# Mutating a minibinder against a DUF309 protein

The target is a DUF309 domain-containing protein from Ignavibacteria.

Target sequence: MKDISIGINYFNSADFFLAHDFFEELWADCDREDRKFFQGLIQVSVGCYHLTCNNYSGALNQLNKGILKLNDYLPSYYNLNLIDFKNNIDKLIIELKGYFLNQSKKIDVGIIPTIKFN

Starting binder: MDSPAQKALRELQKEILELIAEKYPDDPEEYEKMLDILQDITDELIEKVEDEEIKDVLEEFVVILFRLDIEAHKAQ

Computed backbone of the complex, before any changes:
Amino acid sequence: MKDISIGINYFNSADFFLAHDFFEELWADCDREDRKFFQGLIQVSVGCYHLTCNNYSGALNQLNKGILKLNDYLPSYYNLNLIDFKNNIDKLIIELKGYFLNQSKKIDVGIIPTIKFN
Amino acid sequence: MDSPAQKALRELQKEILELIAEKYPDDPEEYEKMLDILQDITDELIEKVEDEEIKDVLEEFVVILFRLDIEAHKAQ
């Protein structure tokens, strides 16, 4: 299996399309127990990609689904600090929900958190 | 190699995707909503199904749905 750090580096560089594609490669080669984990990383990457495209409904949908999957692997998996990432994605989800309530604020893509190693 | 059940499920999934694409050719928002619904249904089935071979096909389908979802916006 290829090194997960490559996908994490894509994600942290805001290359979300490349990140999702790399996590799909890892998903294809992983053990059954890891499938939901990589699906979660794929969906968070897809959600962040939607955010960069100003598709806030697509972003919210995929971030919610992705985080729900990653919850099974808290607080840490593959030496990633997932609880930190989840807490920061939860804040982003609140901002996205606020957009739909106010319908006036563009979401700054700079608030998309990075995934840190422990 | 796919079992007969796996092959039948993949063919059904392919037909479903073709029908959705044909039904909403000029409505990308409705197409994306249909993909989201299929993702939710497939995730639910993955949690309920105990047959590992069927679960494998369902998990592949949901990843295909993620890819179709992100690709629908690639041209934007």

All structures and binding effects here are computed, and would take experiments to confirm.

## 1. What do E52I and R67Y do to the binder?

This candidate ranks level with its parent, the starting design. Binder residues E52 and R67, both on helix 3, form salt bridges with the target's R32 and E24, which their uncharged replacements only graze. Neither bridge seems essential. A tie leaves the parent in place, so the mutations are dropped.

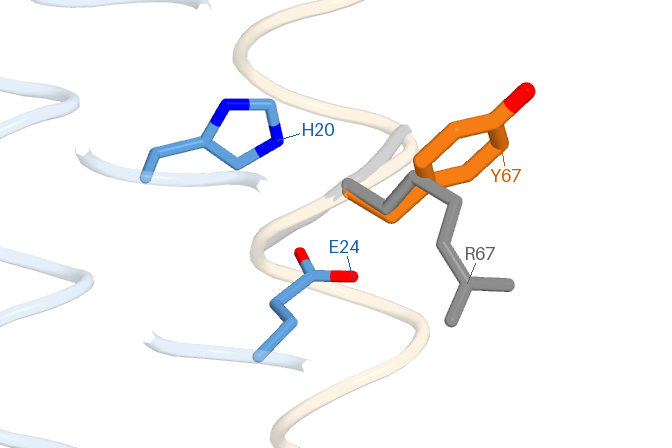
R67Y near target H20 and E24, with the old side chain gray, the new one orange and target residues blue. Here and below, any dashes link polar atoms that lie close in one sampled model; the text counts only contacts that most of the models share.

## 2. How do V63A and F66Y fare?

The pair comes out behind in the prediction and is discarded. On helix 3, alanine 63 still meets target W27 but loses valine's packing against E24. Tyrosine 66 lies against target Q39, I42 and Q43, as phenylalanine did. Thinner packing at 63 or a poorly accommodated hydroxyl at 66 could be responsible.

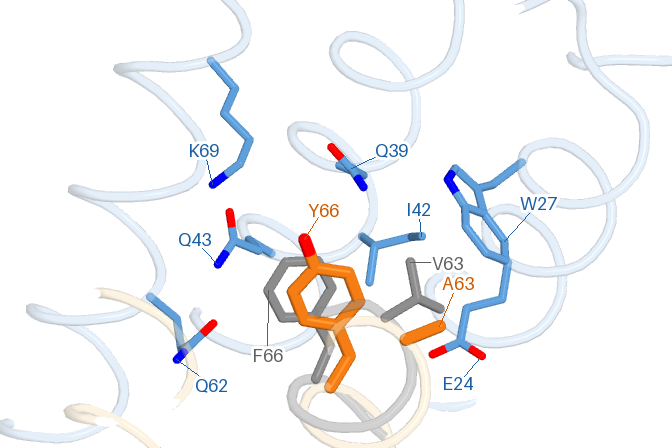
V63A and F66Y among target E24, W27, Q39, I42 and Q43.

## 3. What about E32P with E59D?

The ranking hardly moves, and the parent stays. Proline at 32, on helix 2, gives up glutamate's hydrogen bond to target N55. The shorter acid at 59, on helix 3, keeps the salt bridge with target R35 and adds a hydrogen bond to target Q39. These changes may cancel, or both may be minor.

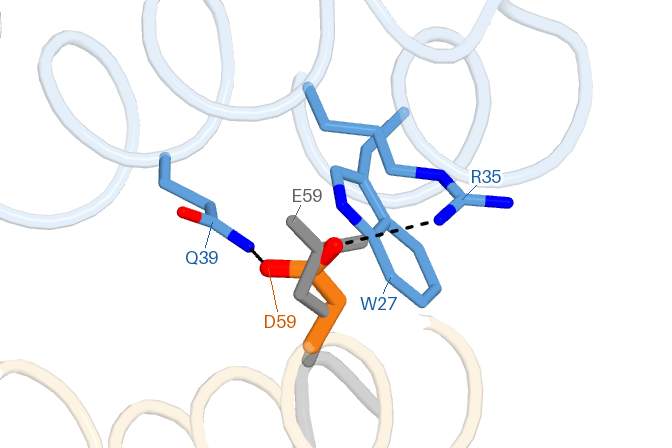
E59D beside target W27, R35 and Q39.

## 4. Do E32R and D36S make a difference?

They are predicted to be harmless, but earn no place in the parent. Arginine 32 only brushes target H50 and N55. Nearby on helix 2, serine 36 loses aspartate's salt bridge to target K65 and hydrogen bond to Q62, yet hydrogen-bonds to N61 and K65. A neutral polar group may be enough here.

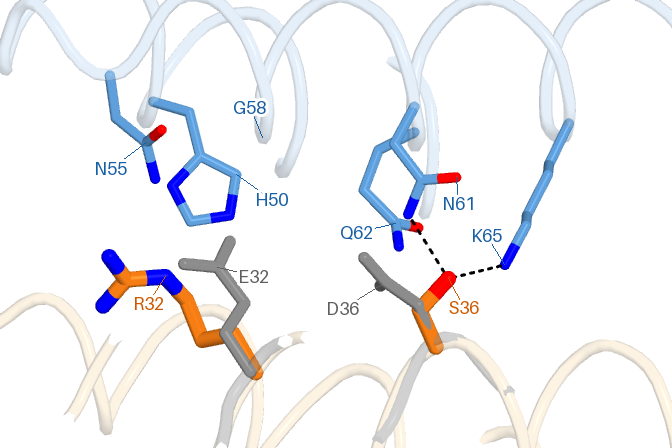
E32R and D36S with target H50, N55, N61, Q62 and K65.

## 5. Where do Q39L and V63D land?

This candidate ranks far lower and is set aside. Leucine cannot make the hydrogen bond from binder Q39, on helix 2, to target Q62. Aspartate 63 stays against target W27 and pairs with R35 and Q39, but the binder shifts, bringing its E71 near the like-charged target E24 and breaking its D40 bridge to target K65. New polar contacts apparently cannot make up for the disturbed fit.

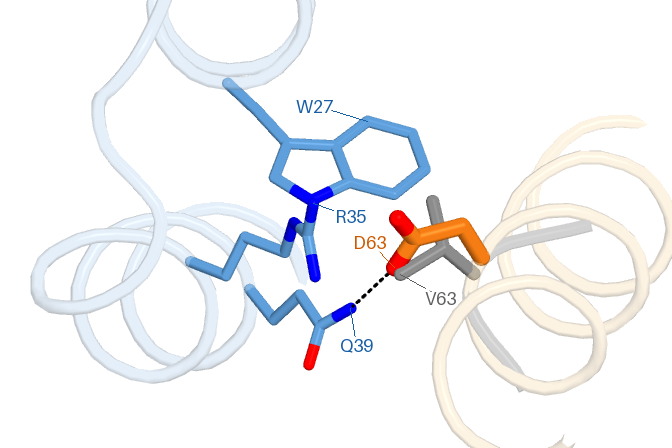
V63D near target W27, R35 and Q39, with the old binder laid onto the new pose.

## 6. What happens with E32F and V63P?

The prediction puts them far behind, so the parent is unchanged. Phenylalanine 32 finds no lasting partner. Proline 63 touches target W27 but no longer E24, while binder E60 leaves W27 and binder D56 loses its bridge to target R35. Since earlier candidates tolerate losing E32, the likelier cause is proline, which disrupts backbone hydrogen bonding inside a helix.

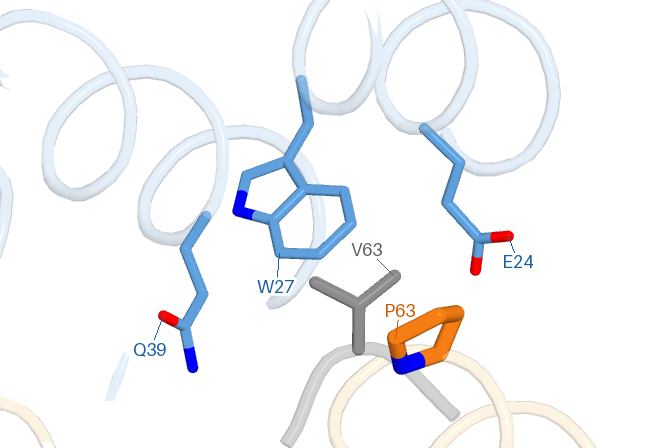
V63P beside target E24, W27 and Q39.

## 7. How does the binder take E32D and D43Q?

It ranks lower, and neither mutation is kept. The shortened acid at 32 scarcely reaches target N55, and glutamine 43 turns a salt bridge with target K69 into a hydrogen bond. Elsewhere on helix 2, D36 and E47 lose their bridges to target K65 and K36. Weaker charge pairing along this helix is a plausible explanation.

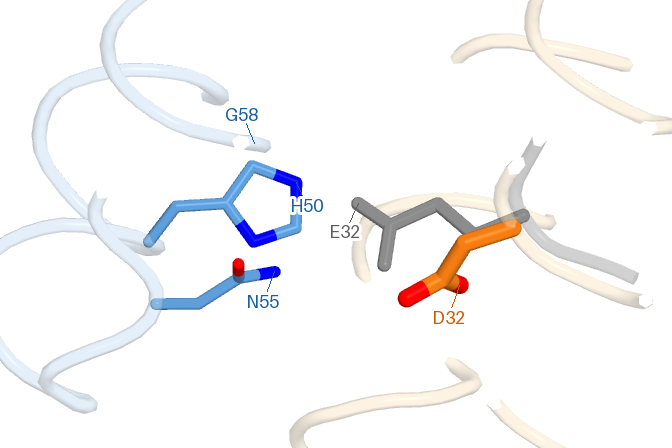
E32D near target H50, N55 and G58.

## 8. What comes of V62L and F66A?

This candidate comes out ahead in the prediction and becomes the parent. On helix 3, valine 62 hardly reaches target Q39, whereas the longer leucine packs against it, with a hydrogen bond involving the backbone. Alanine 66 gives up most of phenylalanine's contact with target Q39, I42 and Q43, and binder Q39 now rests against target K65. Moving bulk from 66 to 62 may seat the helices better, though neither mutation is tested alone.

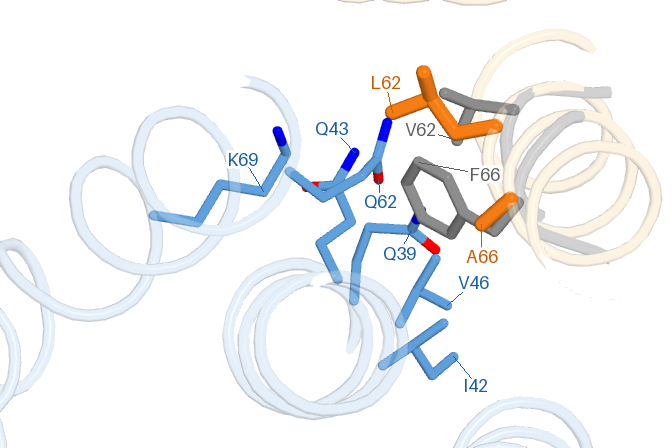
V62L and F66A among target Q39, I42, Q43 and V46.

## 9. What is the effect of Q39K and D43W?

They are predicted to be very harmful, and are rejected. In the parent, binder Q39 hydrogen-bonds to target Q43 and Q62 and leans on K65, while binder D43 pairs with target K69. The candidate has no reliable bound structure, so its contacts cannot be read. Adding positive charge and swapping an acid for a bulky ring probably suits this lysine-rich surface poorly.

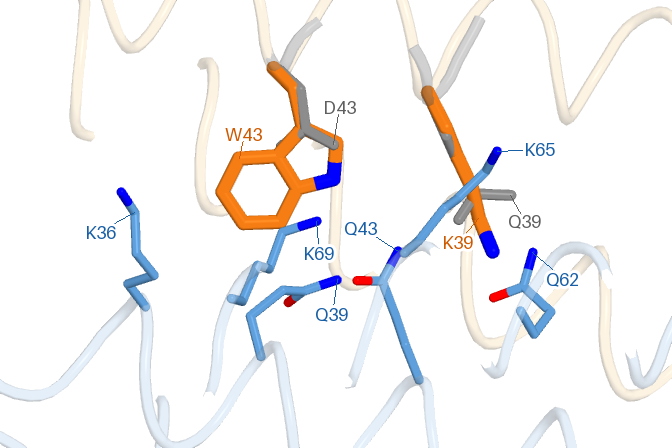
Q39K and D43W laid onto the parent's pose, near target Q43, Q62, K65 and K69.

## 10. Do E60Q and E71Q move the ranking?

Not appreciably, so the parent remains. Glutamine 60 lies against target W27 just as glutamate did, suggesting that packing matters more than charge at this helix 3 position. Binder residue 71 loses only a glancing touch on target F17.

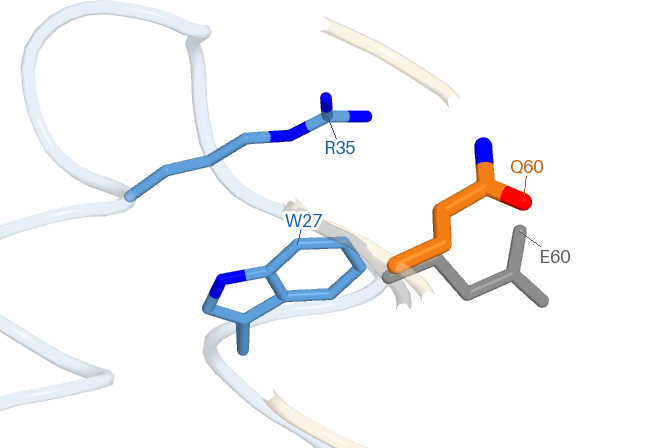
E60Q beside target W27 and R35.

## 11. And E59Q with K74I?

This pair also ties in the prediction and is left out. Glutamine 59 replaces the salt bridge to target R35 with a hydrogen bond and packing. Near the binder's C-terminus, isoleucine 74 keeps lysine's contact with target F17 and adds Y49. A hydrophobic side chain suits those rings, but the pair brings no net gain.

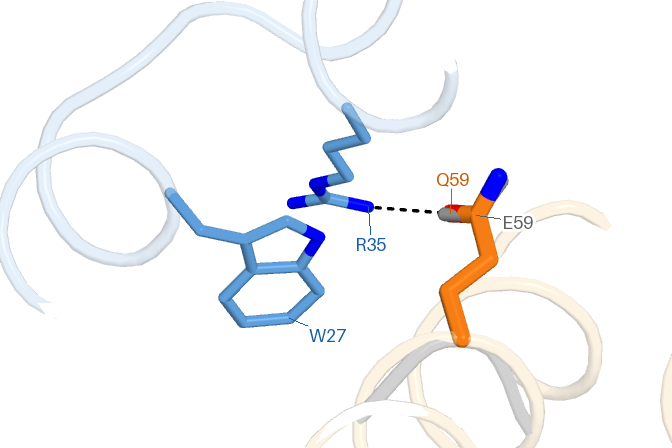
E59Q beside target W27 and R35.

## 12. How do D36E and H73Q compare with the parent?

They rank higher, and both are carried forward. Glutamate 36 still packs against target N61 but lacks aspartate's bridge to K65. On helix 3, glutamine 73 retains histidine's hydrogen bond to target N55, trades a backbone hydrogen bond with Y49 for a hydrogen bond to H50, and nestles against Y49, H50 and C53. Binder D69 also gains a hydrogen bond to target Q62, and binder K74 reaches target Y49. The flexible amide may fit this patch better than a ring, although its share is not isolated.

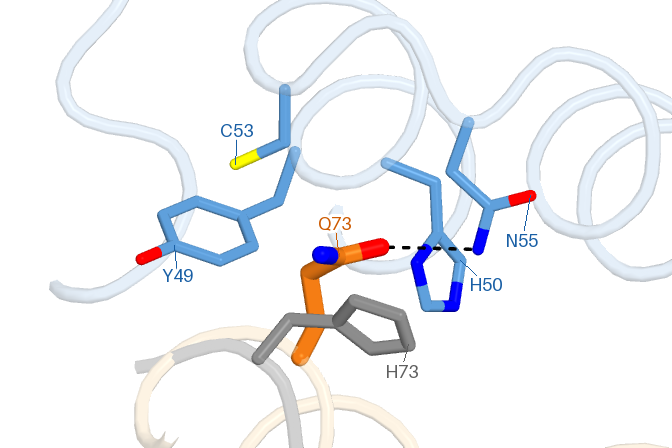
H73Q among target Y49, H50, C53 and N55.

## 13. What do E32L and D69T change?

The predicted standing is much the same, and the parent is retained. Leucine 32 cannot hydrogen-bond to target N55. Threonine 69, on helix 3, keeps aspartate's packing on target V46 but loses its hydrogen bonds to H50 and Q62. Binder E36 and Q39 pick up hydrogen bonds with target K65, which may compensate.

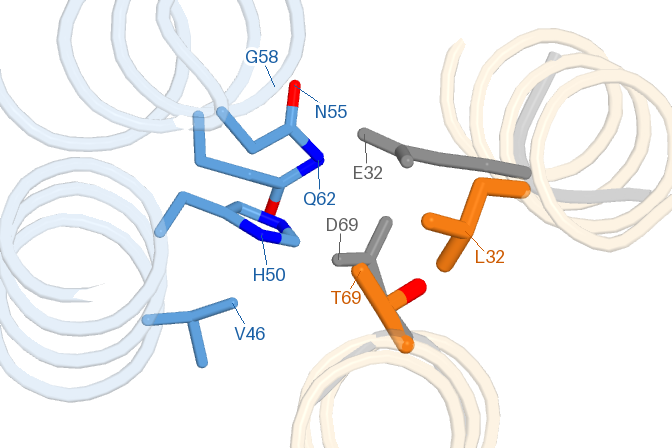
E32L and D69T with target V46, H50, N55 and Q62.

## 14. Where do E47Q and E52D leave the design?

It ranks about where it did, so neither is adopted. Neutralizing binder residue 47 removes its salt bridge to target K36, and shortening residue 52 removes its bridge to target R32. Such pairs may add little because water competes for the charges.

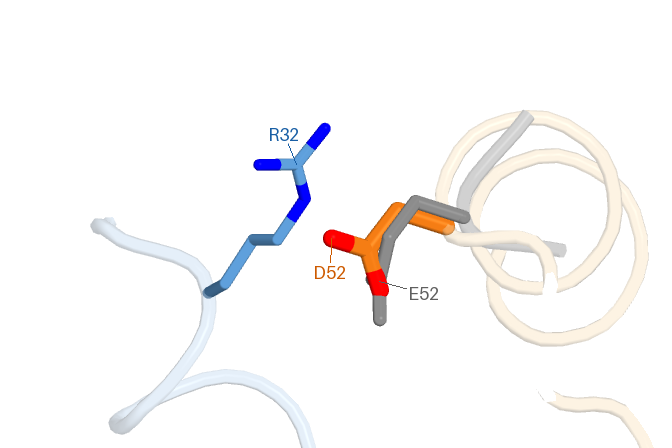
E52D near target R32.

## 15. What follows from E36D and D40Q?

The prediction shows no real change, and the parent holds. On helix 2, aspartate 36 regains its bridge to target K65 while glutamine 40 gives its own up, so the lysine still has an acidic partner. Binder D69 loses touch with target Q62, with no evident net cost.

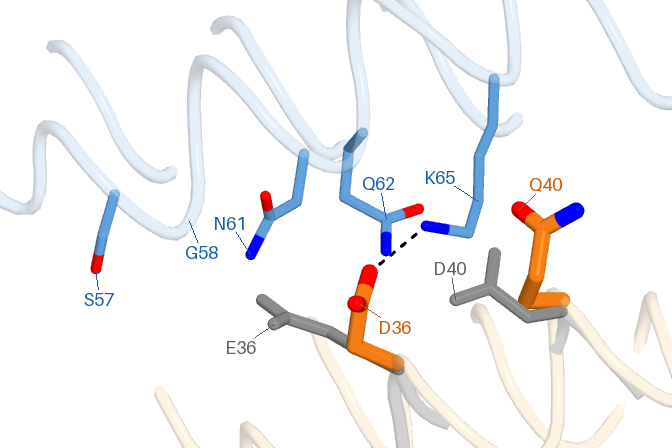
E36D and D40Q near target N61, Q62 and K65.

## 16. How does E36D do alongside E59D?

This candidate ranks even with the parent and does not replace it. Aspartate 36 again pairs with target K65. Aspartate 59 keeps the bridge to target R35 and packs against R35 and W27, while binder D69 lets go of target V46 and Q62. Another tie with aspartate restored at 36 hints that H73Q supplied the gain in candidate 12.

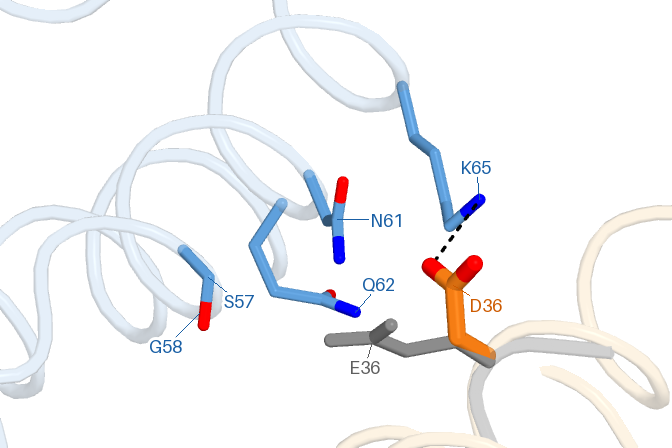
E36D near target N61, Q62 and K65.

## What does this target want from a binder?

Candidate 12 is the best overall, carrying D36E, V62L, F66A and H73Q. It ranks far higher than the starting design, and its interface is predicted with confidence.

Final binder: MDSPAQKALRELQKEILELIAEKYPDDPEEYEKMLEILQDITDELIEKVEDEEIKDVLEEFLVILARLDIEAQKAQ

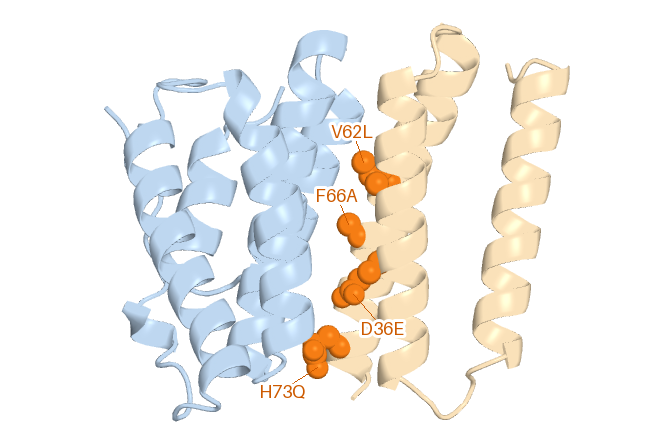
The final complex, with the target pale blue, the binder pale orange and side chains that differ from the start as orange spheres.

On binder helix 3, the predictions favor leucine at 62 against target Q39, combined with a small residue at 66, and glutamine at 73 among target Y49, H50, C53 and N55. They also favor keeping valine at 63, against target E24 and W27: every candidate that replaces it falls behind, though always with a second mutation. Binder I70 packs on target F17, H20, V46 and Y49, but is never varied.

On helix 2, the predictions favor glutamine at 39, hydrogen-bonded to target Q43 and Q62, and aspartate at 43, facing target K69, with an acid at 36 or 40 near target K65. The evidence again comes from paired mutations. Binder positions 32, 47, 52, 59, 60, 67, 69, 71 and 74 each accept a substitution without a net predicted loss.

The changes to avoid, judging by these predictions, are proline or a charge at 63, leucine or lysine at 39, and loss of the acid at 43. Extra contacts alone are no guarantee of a higher rank.